Mutating a nanobody against an EthD family reductase

The target is an EthD family reductase from Chloroflexota, possibly a single domain of it: MTKFVVMFHHPQDTFIFENAYTDFLALVERMPDIERRQVVHLTGSPSGQAPFFRVMELYFKDHATMEKALLTPEGQEAGNELRRFGENGITMWYGDVYEDAGGSN

The starting nanobody, numbered sequentially like the target: EVQLVESGGGLVQTGGSLRLSCTASGSLSRFYNLGWYRQVPGTQYELVAGIDFKDDTEYEDSVKGRFTISRDNAKNTLYLQMNSLKPEDTGMYYCAGSSWLNPRGSWGQGTQVTVSS

All structures and binding effects here are computed predictions, not measurements.

Does Tyr32Trp improve binding to the target? Result: No, it is predicted to be roughly neutral. In the binder's CDR1 loop, Tyr32 lies against Gln76, Gly79 and Asn80 on a target helix. Tryptophan keeps those contacts and reaches target Leu82, so a larger ring seems to fit without helping. The starting nanobody remains the reference, the best design so far and the base for each new variant.

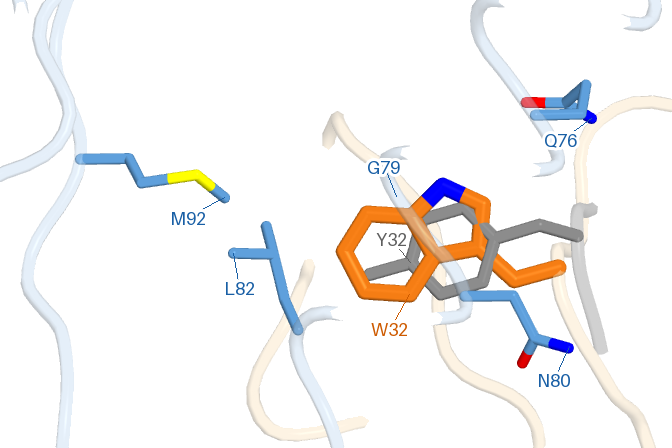
Tyr32Trp near target Gln76, Gly79, Asn80 and Leu82, with the old side chain gray, the new one orange and target residues blue. Here and below, any dashes link polar atoms that lie close in one sampled model; the discussion ignores those that don't recur across predictions.

Does the Glu58Tyr variant hold onto the target as well as the reference? Result: Yes, about as well in the prediction. Neither side chain makes a lasting target contact from this CDR2 position, which probably explains the tie. Glu58 stays.

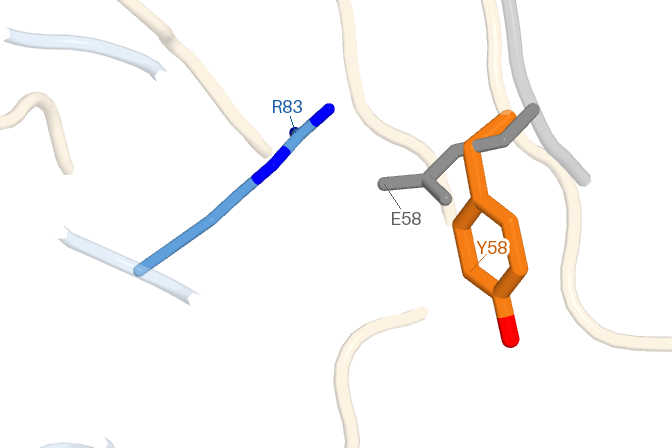
Glu58Tyr beside target Arg83.

Claim: the Asn33Phe variant and the reference bind about equally. True or false? Result: False; the variant is predicted to bind far better. Asn33, in CDR1, hydrogen-bonds to target Asn80. Phenylalanine gives that up to rest against target Arg83, which the binder's Tyr32 now touches too. Arginine offers a greasy stem as well as a charged tip, and covering it is plausibly worth more than the lost bond. This becomes the reference.

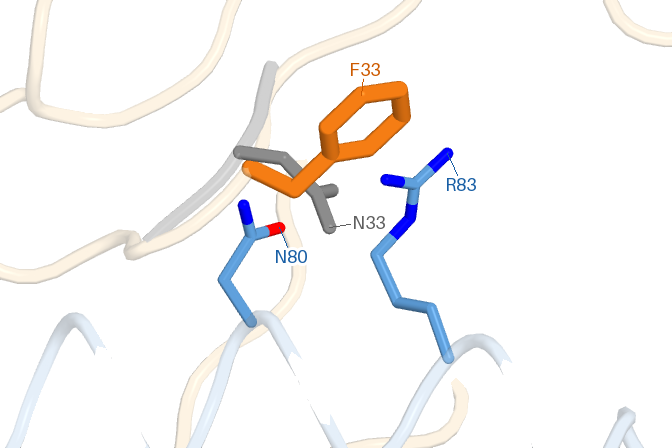
Asn33Phe with target Asn80 and Arg83.

Does Tyr32Phe strengthen binding? Result: No, predicted binding is about the same. Phenylalanine covers target Gln76, Gly79, Asn80 and Arg83 just as tyrosine does, suggesting that the hydroxyl contributes little. Tyr32 is retained.

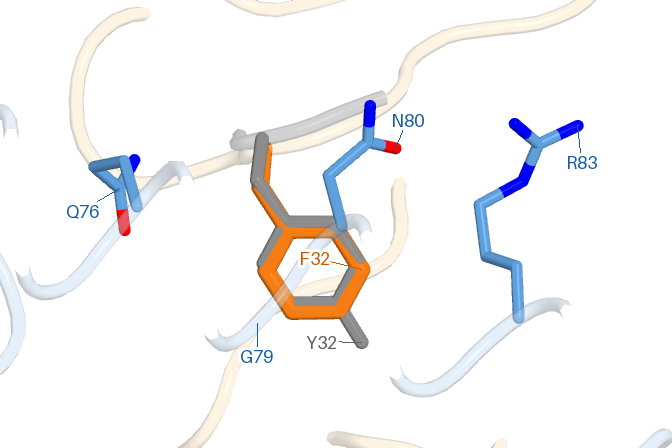
Tyr32Phe with target Gln76, Gly79, Asn80 and Arg83.

Does the Trp100Phe variant grip the target as well as before? Result: No, its predicted grip is far weaker. From CDR3, Trp100 nestles among target Phe4, Phe24, Leu70, Ala78, Gly79, Leu82 and Met92, and hydrogen-bonds to the backbone of Gly75. Phenylalanine is smaller and has no ring NH to donate. The variant has no reliable modelled placement, so its contacts are uncertain, and Trp100 stays.

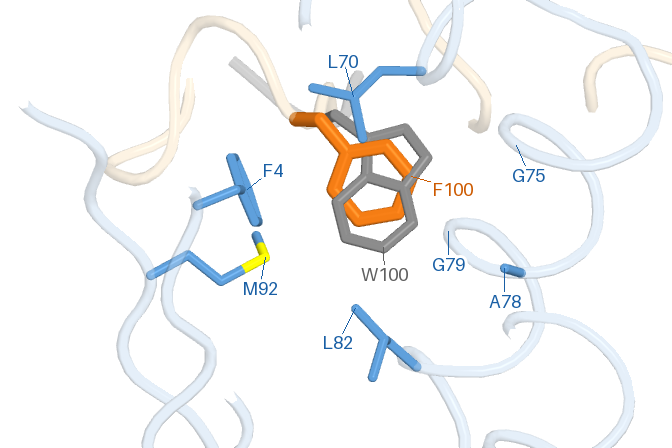
Trp100Phe among target residues including Phe4, Leu70, Gly75, Leu82 and Met92.

Claim: Asp52Gln leaves binding about where it is. True or false? Result: False; predicted binding improves. Asp52, in CDR2, hydrogen-bonds to target Asn80, and the longer, neutral glutamine keeps a bond while also lying against that residue. Elsewhere, binder Arg104 gains a salt bridge with target Glu87, while binder Phe53 lets go of target Glu77 and Asn80. The closer fit at position 52 may be only part of the gain. Gln52 joins the reference.

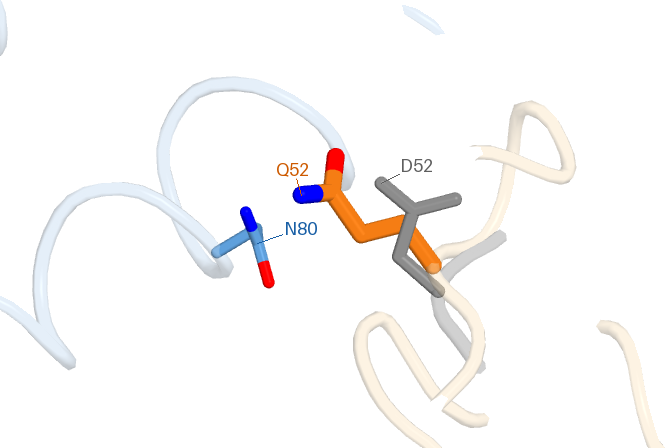
Asp52Gln beside target Asn80.

Does Ser29Arg + Ser98Lys improve binding? Result: Yes, the pair is predicted to bind better. Position 29, in CDR1, bonds to target Gln76 through its backbone before and after, and position 98, in CDR3, has no persistent contact either way. Added positive charge might suit acidic target residues such as Glu87, but the contacts do not explain the gain, and neither mutation can be credited alone. Both are carried forward.

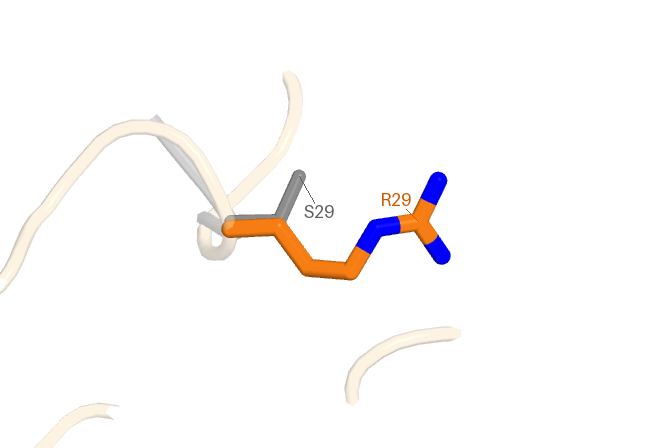
Ser29Arg, with no target residue close enough to be drawn.

Does the Leu101Asp variant hold on as well as the reference? Result: No, it is predicted to hold on far less well. Leu101, in CDR3, leans on Tyr94 in a target strand, whereas aspartate finds no stable partner. Replacing a hydrophobic contact with a charge beside the Trp100 pocket is probably costly. Leucine stays.

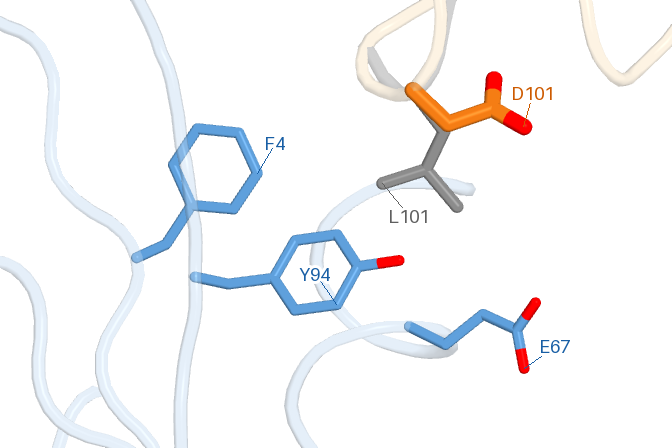
Leu101Asp with target Phe4, Glu67 and Tyr94.

Claim: the Phe31Asn variant and the reference bind about equally. True or false? Result: True, as modelled. Both side chains only graze target Gln76, so this CDR1 ring appears to add little. The neighboring binder Arg30 picks up target Leu71 without a clear benefit, and Phe31 remains.

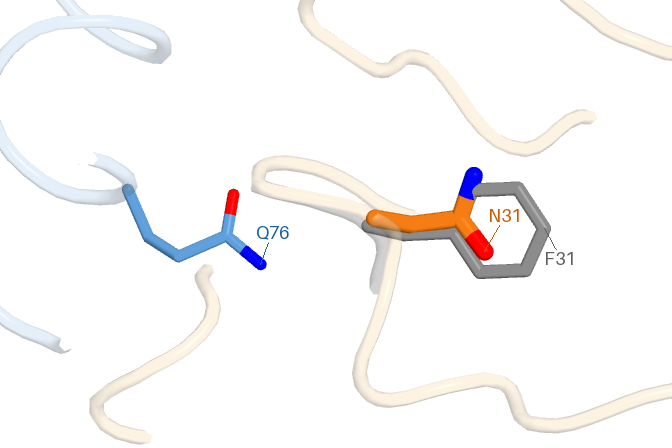
Phe31Asn near target Gln76.

Does Arg30Ala help binding? Result: No, the computed effect is roughly neutral. Arg30, in CDR1, bonds through its backbone to target Gln76, while alanine merely brushes Gln76 and Leu71. Neither the long side chain nor that bond seems essential. The reference is unchanged.

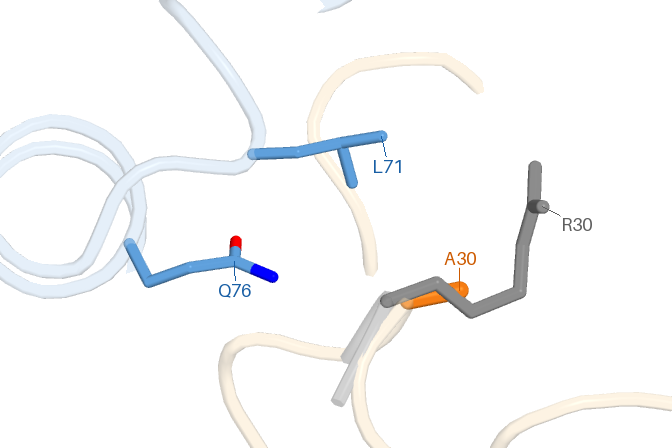
Arg30Ala with target Leu71 and Gln76.

Does the Tyr32Met variant keep its hold on the target? Result: No, predicted binding is far worse. Methionine still meets target Gln76, Gly79 and Asn80 but misses Arg83, and the backbone bond from binder Arg30 to Gln76 disappears. Since tryptophan and phenylalanine are tolerated, the likely requirement is a flat, rigid ring rather than any hydrophobic group. Tyr32 stays.

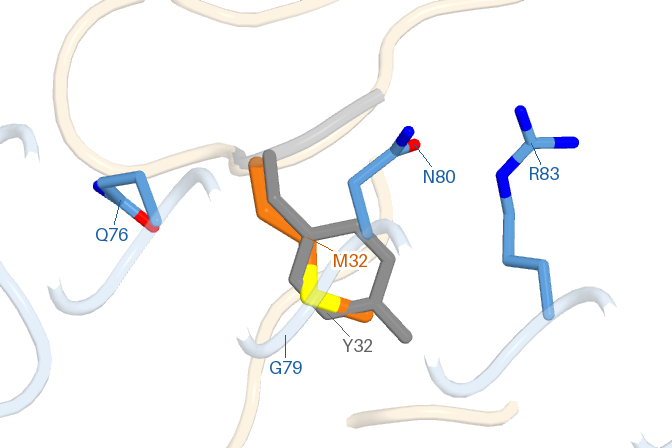
Tyr32Met with target Gln76, Gly79, Asn80 and Arg83.

Claim: Trp100Phe, now made in the current reference, leaves binding about equal. True or false? Result: False; it is again predicted to bind far worse. Phenylalanine touches target Phe4, Leu70, Gly75, Gly79 and Met92, but loses Phe24, Ala78, Leu82 and the hydrogen bond to Gly75. A new salt bridge from binder Lys98 to target Glu87 does not compensate. The smaller ring apparently underfills the pocket, and tryptophan is kept.

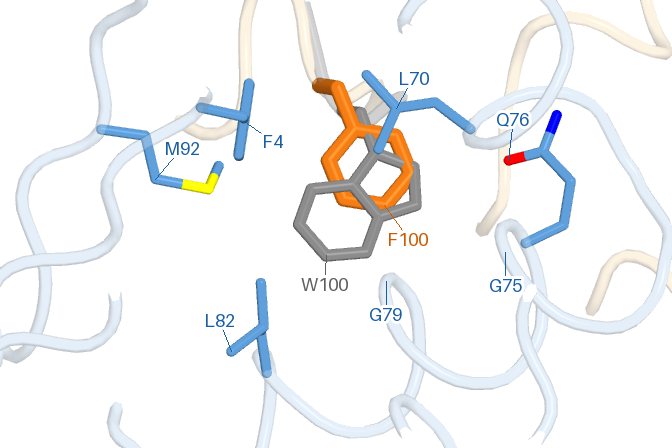
Trp100Phe with target Phe4, Leu70, Gly75, Gly79, Leu82 and Met92.

Does Arg30His + Lys54Pro improve binding? Result: No, it makes predicted binding far worse. His30 preserves the backbone bond to target Gln76, but Pro54 loses the salt bridge that lysine makes from CDR2 to target Glu77. Proline also restricts the backbone and could distort the loop, though the two mutations cannot be judged separately here. Neither is adopted.

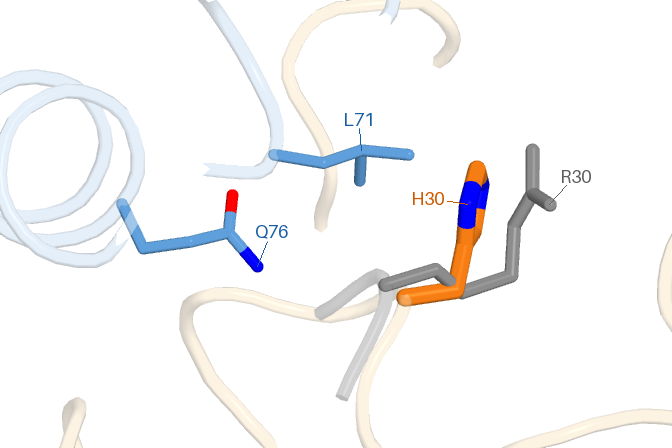
Arg30His with target Leu71 and Gln76.

Does the Tyr32Asp variant hold on as well as before? Result: No, its modelled hold is far weaker. Aspartate hydrogen-bonds to target Gln76 and still touches Gly79, but leaves Asn80 and Arg83 uncovered. The binder's Trp100 also trades target Met92 for Met31. New contacts from binder Arg30 and Phe31 do not rescue it, which again points to the value of a ring. Tyr32 remains.

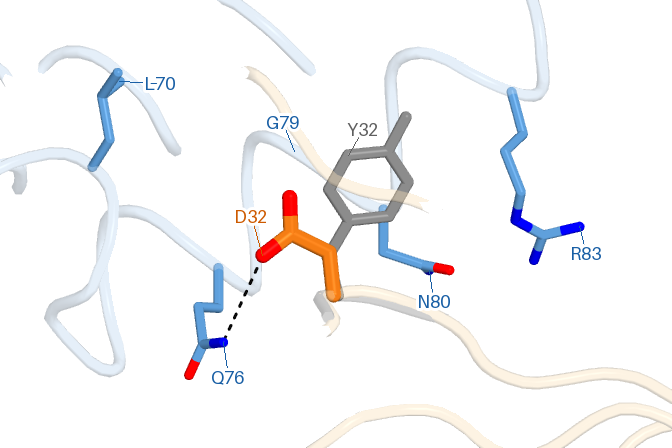
Tyr32Asp with target Leu70, Gln76, Gly79, Asn80 and Arg83.

Claim: the Phe53Gly variant and the reference bind about equally. True or false? Result: False; the variant is predicted to bind far worse. Phe53, in CDR2, covers Pro73 and Gln76 near the start of the target helix. Glycine has no side chain to do so, and the salt bridge from binder Lys54 to target Glu77 goes too. Lost packing and a floppier loop may both contribute. Phe53 is kept.

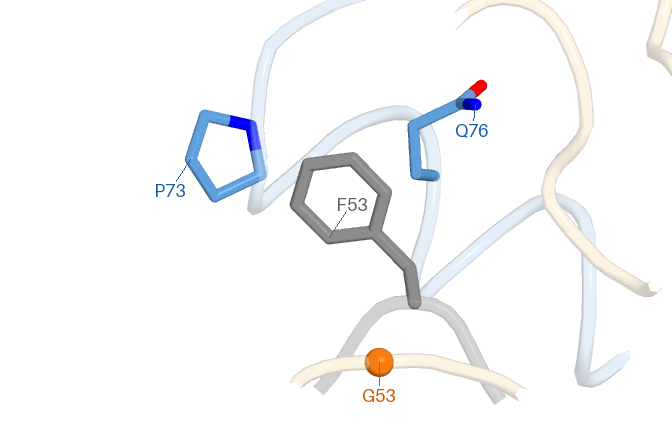
Phe53Gly with target Pro73 and Gln76.

Does Phe31Leu + Phe33Trp strengthen binding? Result: No, predicted binding is worse. Leu31 skims target Gln76 and Trp33 rests on target Arg83, much as the phenylalanines do, so the contacts give no clear cause. Because position 31 tolerates asparagine, the bulk of tryptophan is the likelier suspect, but it is not tested alone. The pair is dropped.

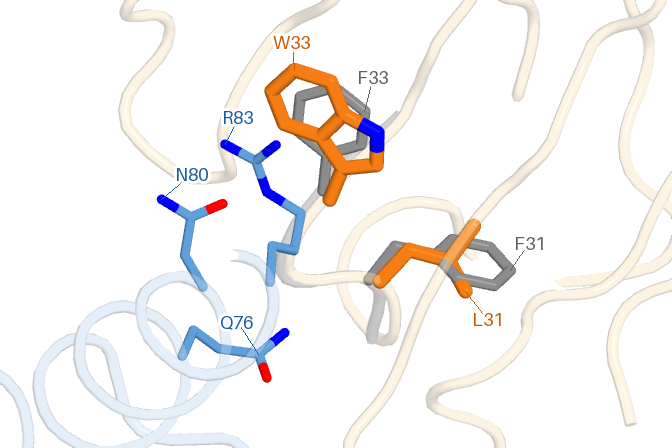
Phe31Leu + Phe33Trp with target Gln76, Asn80 and Arg83.

Does the Lys54Met variant hold on as well as the reference? Result: Yes, about as well in the model. Methionine gives up the salt bridge to target Glu77 and only just reaches Pro73, while binder Arg30 loses its backbone bond. The bridge thus looks dispensable, and its loss alone is unlikely to explain the drops with Arg30His + Lys54Pro or Phe53Gly. Lys54 stays.

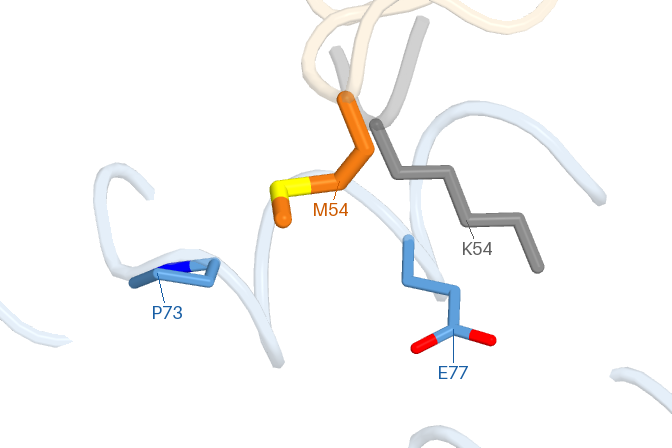
Lys54Met with target Pro73 and Glu77.

Claim: Phe33Leu leaves binding about equal. True or false? Result: True, according to the prediction. Leucine lies against target Arg83 as phenylalanine does, and a backbone bond to target Gln76 shifts from binder Arg30 to Tyr32. Position 33 seems to need hydrophobic reach more than aromaticity. Phe33 is retained.

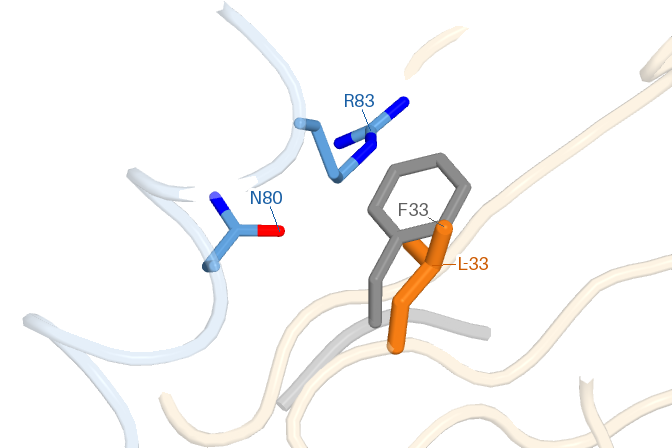
Phe33Leu with target Asn80 and Arg83.

Does Arg29His + Phe33Val improve binding? Result: No, it is predicted to make binding far worse. His29 keeps the backbone bond to target Gln76 and Val33 still touches target Arg83. Binder Arg30 loses its backbone bond, but so do several neutral variants. Valine may be too short, or the charge of Arg29 may matter; the contacts do not decide between them. Neither mutation is kept.

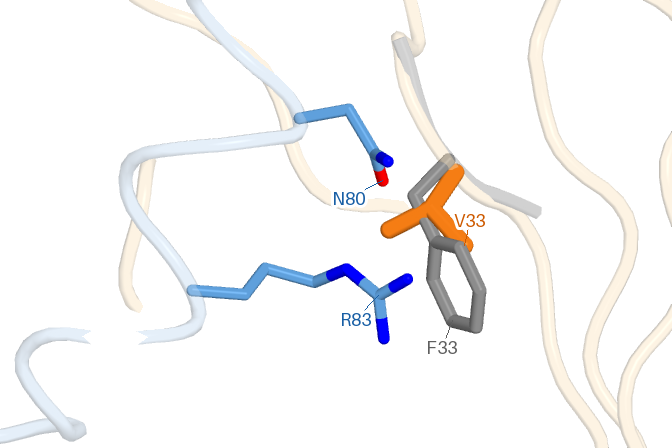
Phe33Val with target Asn80 and Arg83.

The best design overall carries Ser29Arg + Asn33Phe + Asp52Gln + Ser98Lys. It has a confidently modelled interface and is predicted to bind far better than the starting nanobody.

Its sequence is: EVQLVESGGGLVQTGGSLRLSCTASGSLRRFYFLGWYRQVPGTQYELVAGIQFKDDTEYEDSVKGRFTISRDNAKNTLYLQMNSLKPEDTGMYYCAGKSWLNPRGSWGQGTQVTVSS

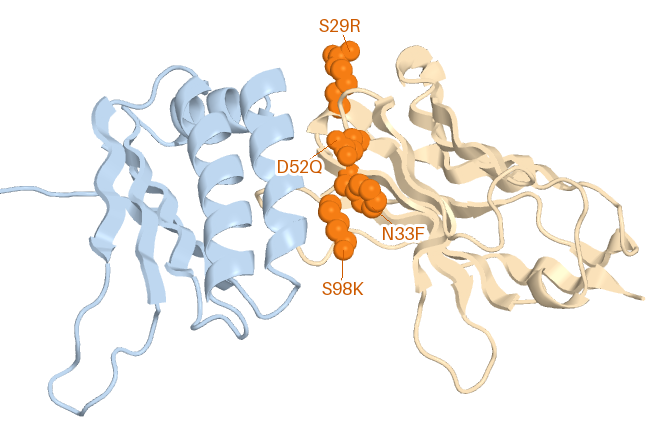
The final complex, with the target pale blue, the binder pale orange and side chains that differ from the start as orange spheres.

Against this target, the predictions favor a binder that fills the hydrophobic pocket and covers the adjoining helix. Tryptophan at binder position 100 fills the space among target Phe4, Phe24, Leu70, Leu82 and Met92 while bonding to the Gly75 backbone, and leucine at 101 covers target Tyr94. Along the helix, the predictions favor an aromatic ring at binder position 32, phenylalanine or leucine at 33 against target Arg83, glutamine at 52 against target Asn80, and phenylalanine at 53 over target Pro73 and Gln76. Binder Arg29 and Lys98 are favored as a pair.

Binder positions 30, 31 and 54 each tolerate a very different side chain. So does 58, although only before the change at 33, and Glu58 forms a salt bridge with target Arg83 in the final model. The changes to avoid are a smaller ring at 100, aspartate at 101, methionine or aspartate at 32, and glycine at 53. Proline at 54 and valine or tryptophan at 33 also deserve caution, though each is seen only alongside a second mutation.